User: The target is class 10 plant pathogenesis-related protein 2B from Lupinus luteus.

Target sequence: MGVFTFQDEYTSTIAPAKLYKALVTDADIIIPKAVETIQSVEIVEGNGGPGTIKKLTFIEGGESKYVLHKIEAIDEANLGYNYSIVGGVGLPDTIEKISFETKLVEGANGGSIGKVTIKIETKGDAQPNEEEGKAAKARGDAFFKAIESYLSAHPDYN

Starting binder: LFLGDYYFYQFVLYLRSNPEFRAIVRRLDNGELDDADGKRALEDLARRMLGAESVKVDLDDEDDDGRRRRSYFFRLKFPPRN

The two are predicted to dock like this:
Amino acid sequence: MGVFTFQDEYTSTIAPAKLYKALVTDADIIIPKAVETIQSVEIVEGNGGPGTIKKLTFIEGGESKYVLHKIEAIDEANLGYNYSIVGGVGLPDTIEKISFETKLVEGANGGSIGKVTIKIETKGDAQPNEEEGKAAKARGDAFFKAIESYLSAHPDYN
Amino acid sequence: LFLGDYYFYQFVLYLRSNPEFRAIVRRLDNGELDDADGKRALEDLARRMLGAESVKVDLDDEDDDGRRRRSYFFRLKFPPRN
């Protein structure tokens, strides 16, 4: 058992306010349009504020899968968005709790730096496949690239 | 945020499940490995397994709800995607 925290950053050519609006404010509309493997983002409980549960449905390995995430905090003024996974494929019985703290800040040339902190509270040992780990990195990179490509192709979206 | 962060989470779980990773953590938790040596071992392992450009690890003891748990903080940097 232990607590494991991972911090990472990514960059985007999209301005922070526009990227935040697409990924947080308009997620239910933009994300399924921008990312081919994501079928839907929908509210299943709540009104969009803290406490809201969203269901993200996606295709992975030819199968439809979903995660349930609970909004923990929204800080629109500072482009912050914190959430946890509360159900679906992201919460195996070896994980007690998993939460995400995210923030967008200004990057180079009018773009963005996205900062993510993932906190994992474990209650058992997982035995994941090495191929799945490498595939996961590629899929995560592809997600952000797809969002960037979509927004670049739609400059009238604000 | 949502699915990209989820996949990054799956990626770091791959590291956590590694037998060498688990052994280093066990030895740190049991006091069988010096903190400085354990940090370096975790940094080296994470850098190799994740392909990170650099890894910095910090250790902390948390008192969560009256239970003491060791916290492992990993700051990761990856080569530019481009």

All structures and effects on binding discussed here are computed predictions, and none is measured. What happens with Y to F at position 7 of the binder?

Model: The variant is predicted to bind worse, so the starting design remains the incumbent. Y7, in the binder's first helix, hydrogen bonds to target E60 and lies against A136, R139 and G140. Phenylalanine keeps the contacts with those helical residues but lacks the hydroxyl and loses E60. The binder's F2 also loses a backbone hydrogen bond to target Y83, so the cost may depend on the surroundings and not on the hydroxyl alone.

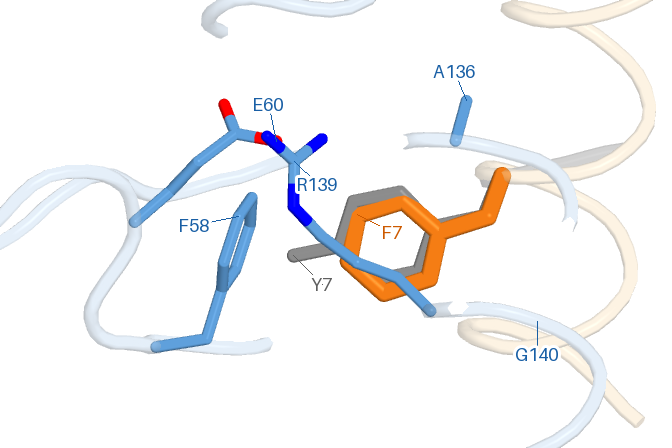
Y to F at binder position 7, with the old side chain in gray, the new one in orange and target F58, E60, A136, R139 and G140 in blue. Here and below, any dashes link polar atoms that lie close in one sampled model; the text counts only contacts that most of the models share.

User: What about L to P at position 3?

Model: Predicted binding is about the same, and the change is not kept. At the start of the first helix, L3 touches target I38, L56, F58 and F143, and proline trades F58 for I31. Proline is often tolerated in a helix's first turn, and its nonpolar ring plausibly suits this hydrophobic patch.

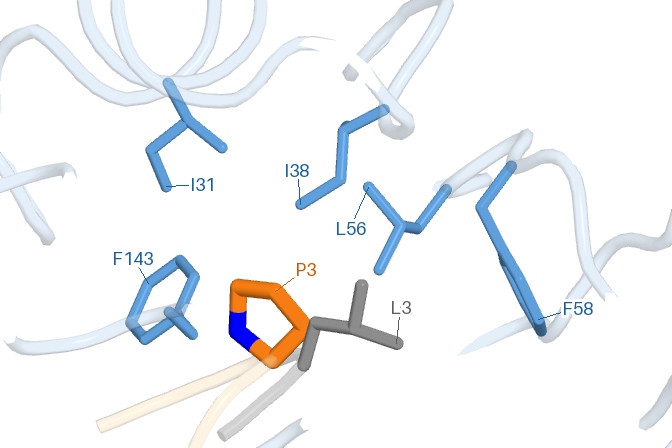
L to P at binder position 3, among target I31, I38, L56, F58 and F143.

User: And R to W at position 70?

Model: This is a large predicted loss, and the incumbent stays. R70, in the binder's second strand, pairs its backbone with that of target V3. With tryptophan, the binder cannot be placed reliably on the target, so there are no new contacts to explain the loss.

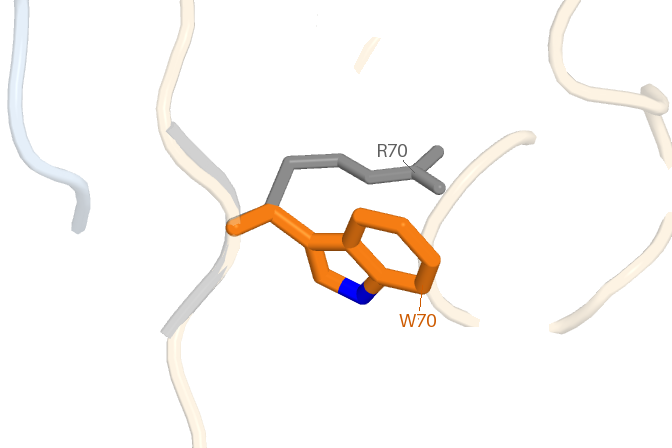
A close view of R to W at binder position 70.

User: How does L to M at position 1 fare?

Model: It is predicted to improve binding, and the variant becomes the incumbent. At the binder's N-terminal tip, leucine nestles against target L23, V24, Y81 and T102. Methionine keeps these neighbors and reaches L104, although a backbone hydrogen bond to target Y83 disappears. The longer, flexible side chain may fit the pocket better in this particular design.

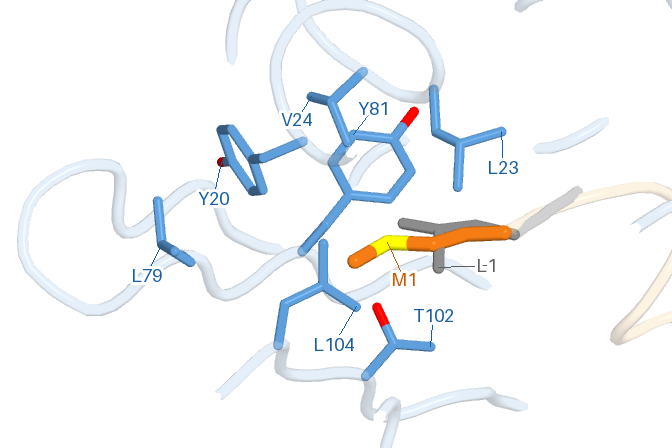
L to M at binder position 1, with target L23, V24, Y81, T102 and L104.

User: What does Y to L at position 14 do?

Model: It makes little predicted difference, so tyrosine stays. In the incumbent, this first-helix residue rests on target N129, E130 and G133, whereas leucine reaches only E130. The ring's broader coverage seems to add little.

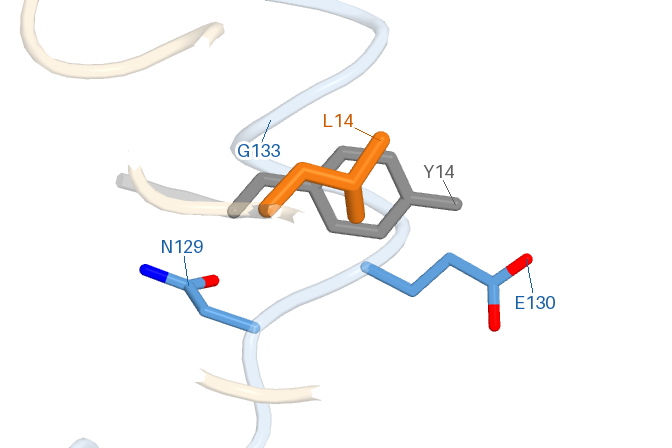
Y to L at binder position 14, beside target N129, E130 and G133.

User: How about R to M at position 16?

Model: The variant is predicted to bind better and takes over as the incumbent. Arginine, late in the first helix, touches target F4, hydrogen bonds to T122 and forms a salt bridge with D125. Methionine gives up the polar links and settles against target F4, F6 and I120. Joining this hydrophobic cluster appears to be worth more than polar interactions that must compete with water.

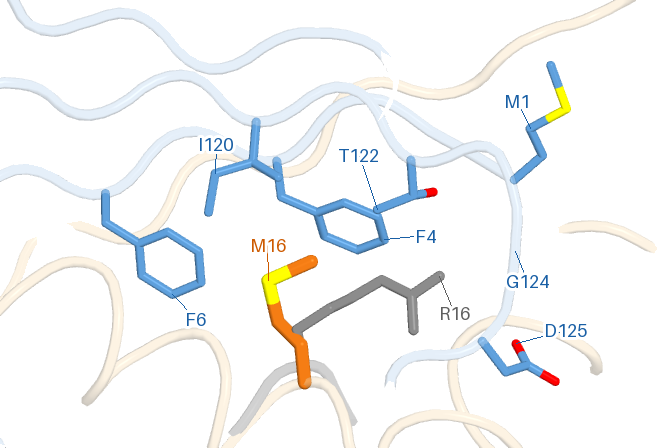
R to M at binder position 16, with target F4, F6, I120, T122 and D125.

User: What if Y to H at position 7 comes with S to V at position 17?

Model: Together they are predicted to impair binding, and neither is kept. Histidine preserves tyrosine's hydrogen bond to target E60 and its contacts with A136, R139 and G140. Farther along the same helix, valine keeps serine's contact with target A126 and adds P128. Elsewhere, binder R22 and R75 lose hydrogen bonds to target A126 and Q7, respectively. The local contacts do not explain the loss, and neither change can be singled out.

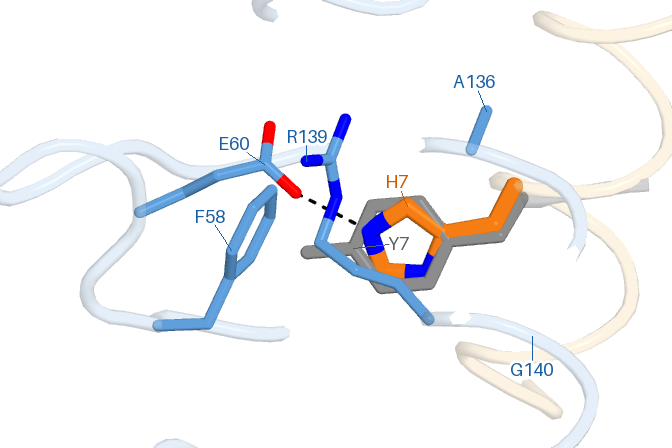
Y to H at binder position 7, near target E60, A136, R139 and G140.

User: And V to F at position 12 with F to V at position 73?

Model: The pair gives a slight predicted loss, leaving the incumbent in place. In the first helix, the larger F12 keeps target F6 and adds I118. In the second strand, V73 touches target T5 as phenylalanine does. Binder Y6 meanwhile loses target F58 and V89. Added bulk might shift the helix, or valine might cover the strand less well, but this variant cannot separate the two.

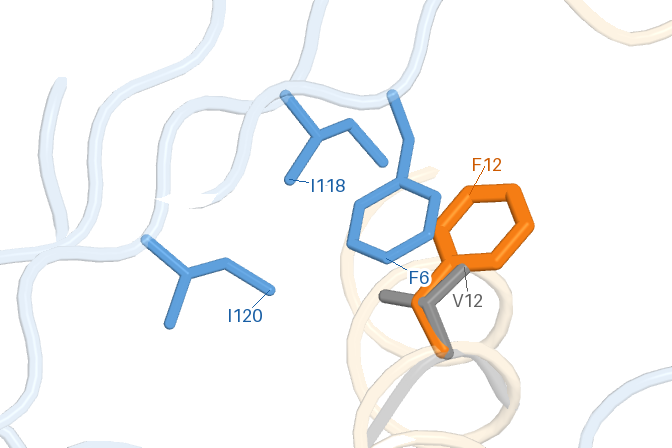
V to F at binder position 12, with target F6, I118 and I120.

User: What about F to T at position 73 on its own?

Model: Binding is predicted to stay much the same, and phenylalanine is retained. Either residue lies against target T5. Threonine generally suits strands, and an aromatic ring appears unnecessary here.

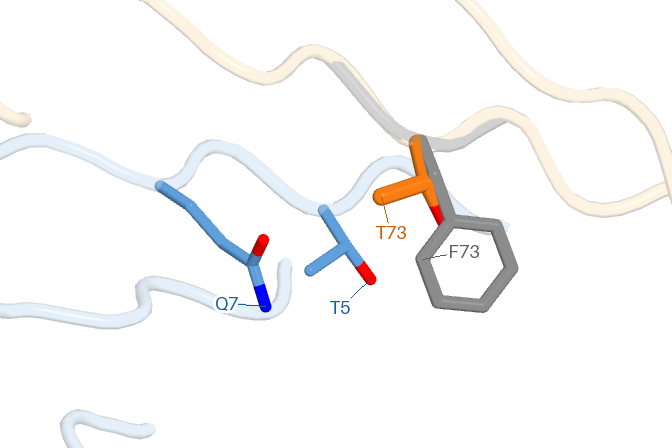
F to T at binder position 73, beside target T5 and Q7.

User: What comes of Q to N at position 10?

Model: There is no clear predicted gain or loss, so the incumbent stands. Glutamine in the first helix only grazes target A136, and the shorter asparagine just brushes G133 and A136. Neither amide seems to contribute much to the interface.

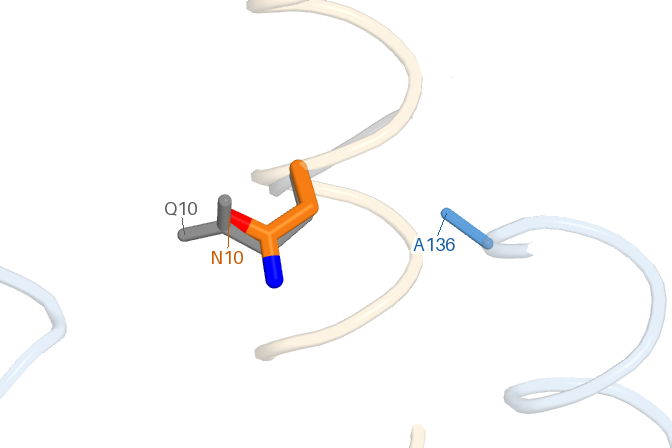
Q to N at binder position 10, near target A136.

User: How does M to L at position 16 compare?

Model: It is predicted to bind about equally well, and methionine stays. Leucine meets the same target residues, F4, F6 and I120. This suggests that the site rewards a hydrophobic side chain of about this size, with no special need for sulfur.

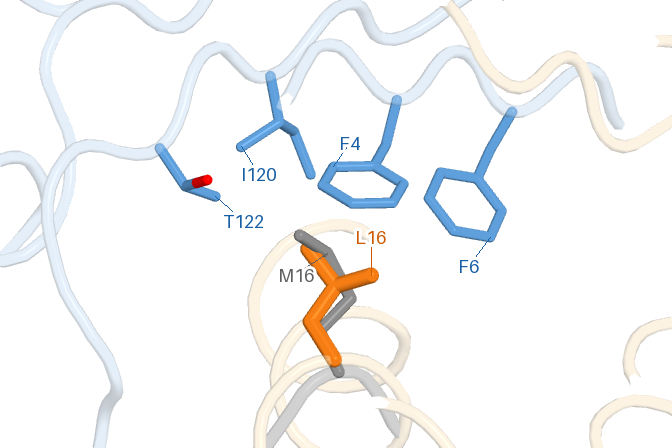
M to L at binder position 16, with target F4, F6, I120 and T122.

User: And M to L at position 1?

Model: Predicted binding is essentially unchanged, so the incumbent keeps methionine. Leucine holds on to target L23, Y81 and T102, loses V24 and L104, and regains the backbone hydrogen bond to Y83. Methionine's earlier advantage does not show now that the binder carries M16. The contacts do not say why, and the preference is best treated as uncertain.

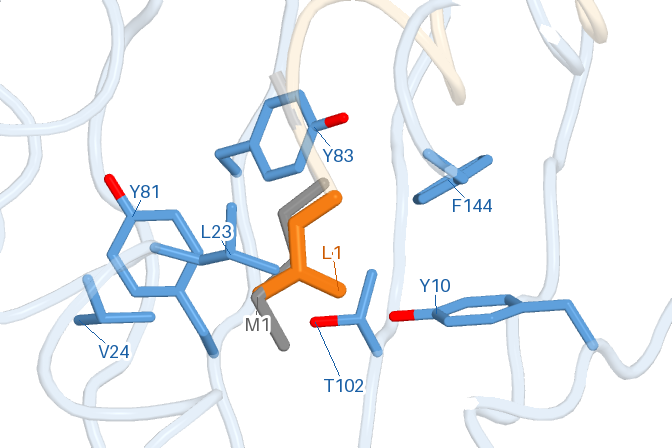
M to L at binder position 1, among target L23, V24, Y81, Y83 and T102.

User: What happens with D to K at position 5 plus R to K at position 22?

Model: This variant is predicted to bind slightly worse and is set aside. D5, in the first helix, hydrogen bonds to target Y83 and touches F100. Lysine loses that bond and stretches among target Y10, F100, V116 and F144. In the second helix, K22 keeps arginine's contact with target D125 and its hydrogen bond to the A126 backbone. An unpaired positive charge among largely nonpolar residues is a plausible cost, though neither change is tested alone.

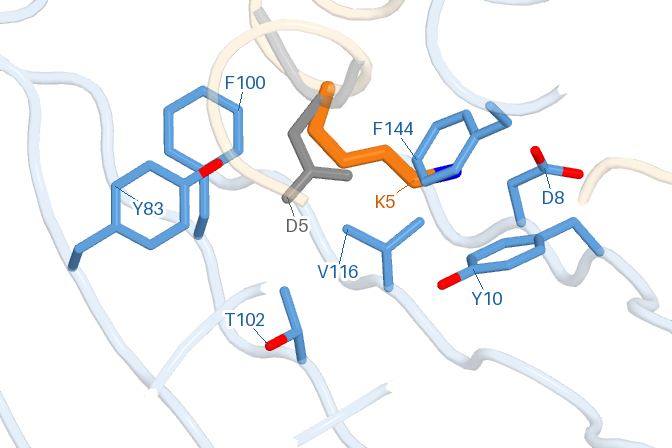
D to K at binder position 5, with target Y10, Y83, F100, V116 and F144.

User: What does Y to F at position 7 do in the present incumbent?

Model: Here it is predicted to be roughly neutral, and it is not adopted. Phenylalanine stays against target R139 and G140 while losing A136 and the hydrogen bond to E60. New contacts from binder F2 to target V67 and Y83 may compensate. Since the same change is a predicted loss in the starting design, the hydroxyl's value seems to depend on context.

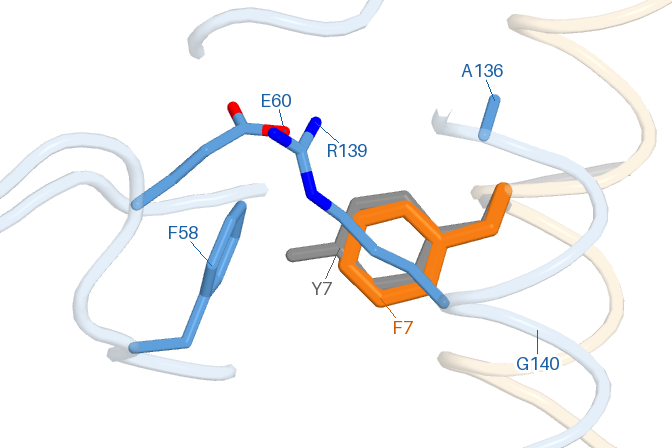
Y to F at binder position 7, beside target F58, E60, A136, R139 and G140.

User: How about G to D at position 51?

Model: Predicted binding hardly moves, so glycine remains. This binder loop position has no consistent partner until aspartate forms a salt bridge with target K134. Such a pair may gain little if it is exposed to water, and the binder also loses contacts elsewhere, including that of Y14 with target E130.

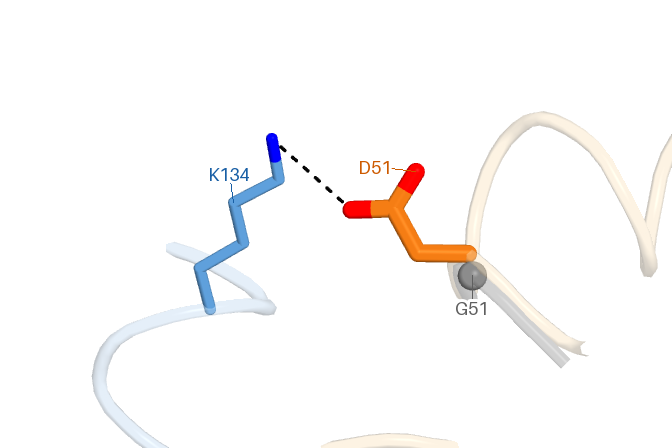
G to D at binder position 51, with target K134.

User: And L to P at position 3 together with F to L at position 11?

Model: The result is a slight predicted gain, making this variant the incumbent. Proline again exchanges target F58 for I31 while keeping I38, L56 and F143. Midway along the first helix, F11 leans on target K137, whereas leucine only skims G133, A136 and K137. Binder M1 gains a backbone hydrogen bond to target Y10, and binder Y7 loses its bond to target E60. Proline alone is neutral in the starting design, but neither change is isolated in this background, so the gain belongs to the pair and has no evident single cause.

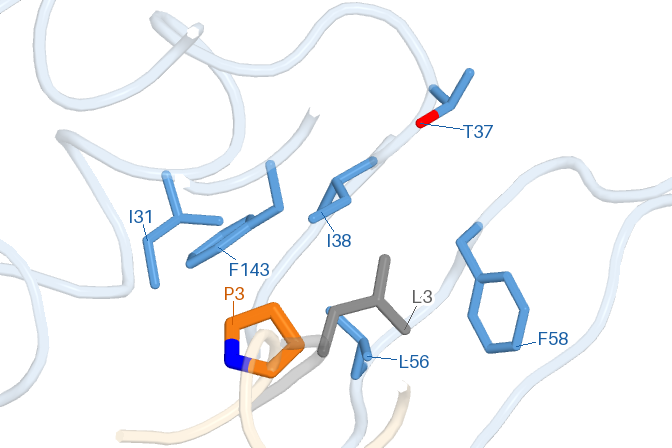
L to P at binder position 3, with target I31, T37, I38, L56, F58 and F143.

User: Which design is best overall?

Model: The incumbent is, and it is predicted to bind far better than the start, with a confidently modelled interface. It carries L to M at position 1, L to P at position 3, F to L at position 11 and R to M at position 16.

Final binder: MFPGDYYFYQLVLYLMSNPEFRAIVRRLDNGELDDADGKRALEDLARRMLGAESVKVDLDDEDDDGRRRRSYFFRLKFPPRN

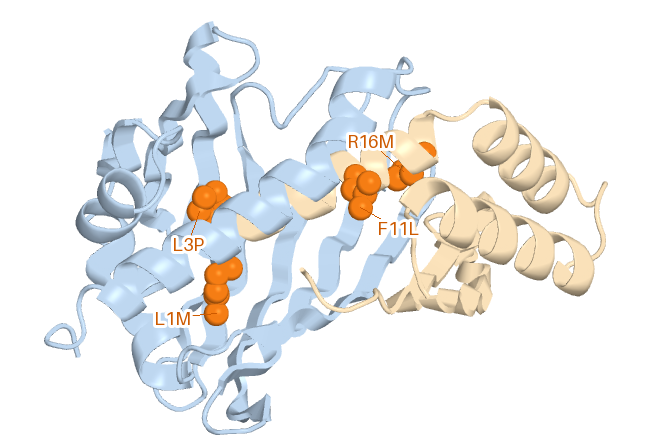
The whole final complex, with the target in pale blue, the binder in pale orange and the side chains that differ from the start as orange spheres.

User: What does this target want from a binder?

Model: The predictions favor a largely hydrophobic N-terminus and first helix. Binder position 1 suits methionine, or perhaps equally leucine, against target L23, Y81 and T102. Position 3 accepts proline or leucine against target I38, L56 and F143. The clearest preference is at binder position 16, for methionine or leucine over arginine beside target F4, F6 and I120.

Binder F2, Y6, F8 and Y9 supply aromatic packing, while the backbones of Y72, F74 and L76 pair with the target strand at V3, T5 and Q7. These carry much of the modelled interface, though no variant tests them. Tyrosine is the safest choice at binder position 7, even though its bond to target E60 is dispensable in some backgrounds. Binder positions 10, 14, 51 and 73 tolerate the single changes tried without a predicted gain.

Above all, the predictions argue against tryptophan at binder position 70. They also disfavor H7 with V17 and, more mildly, F12 with V73 and K5 with K22, each judged only as a pair.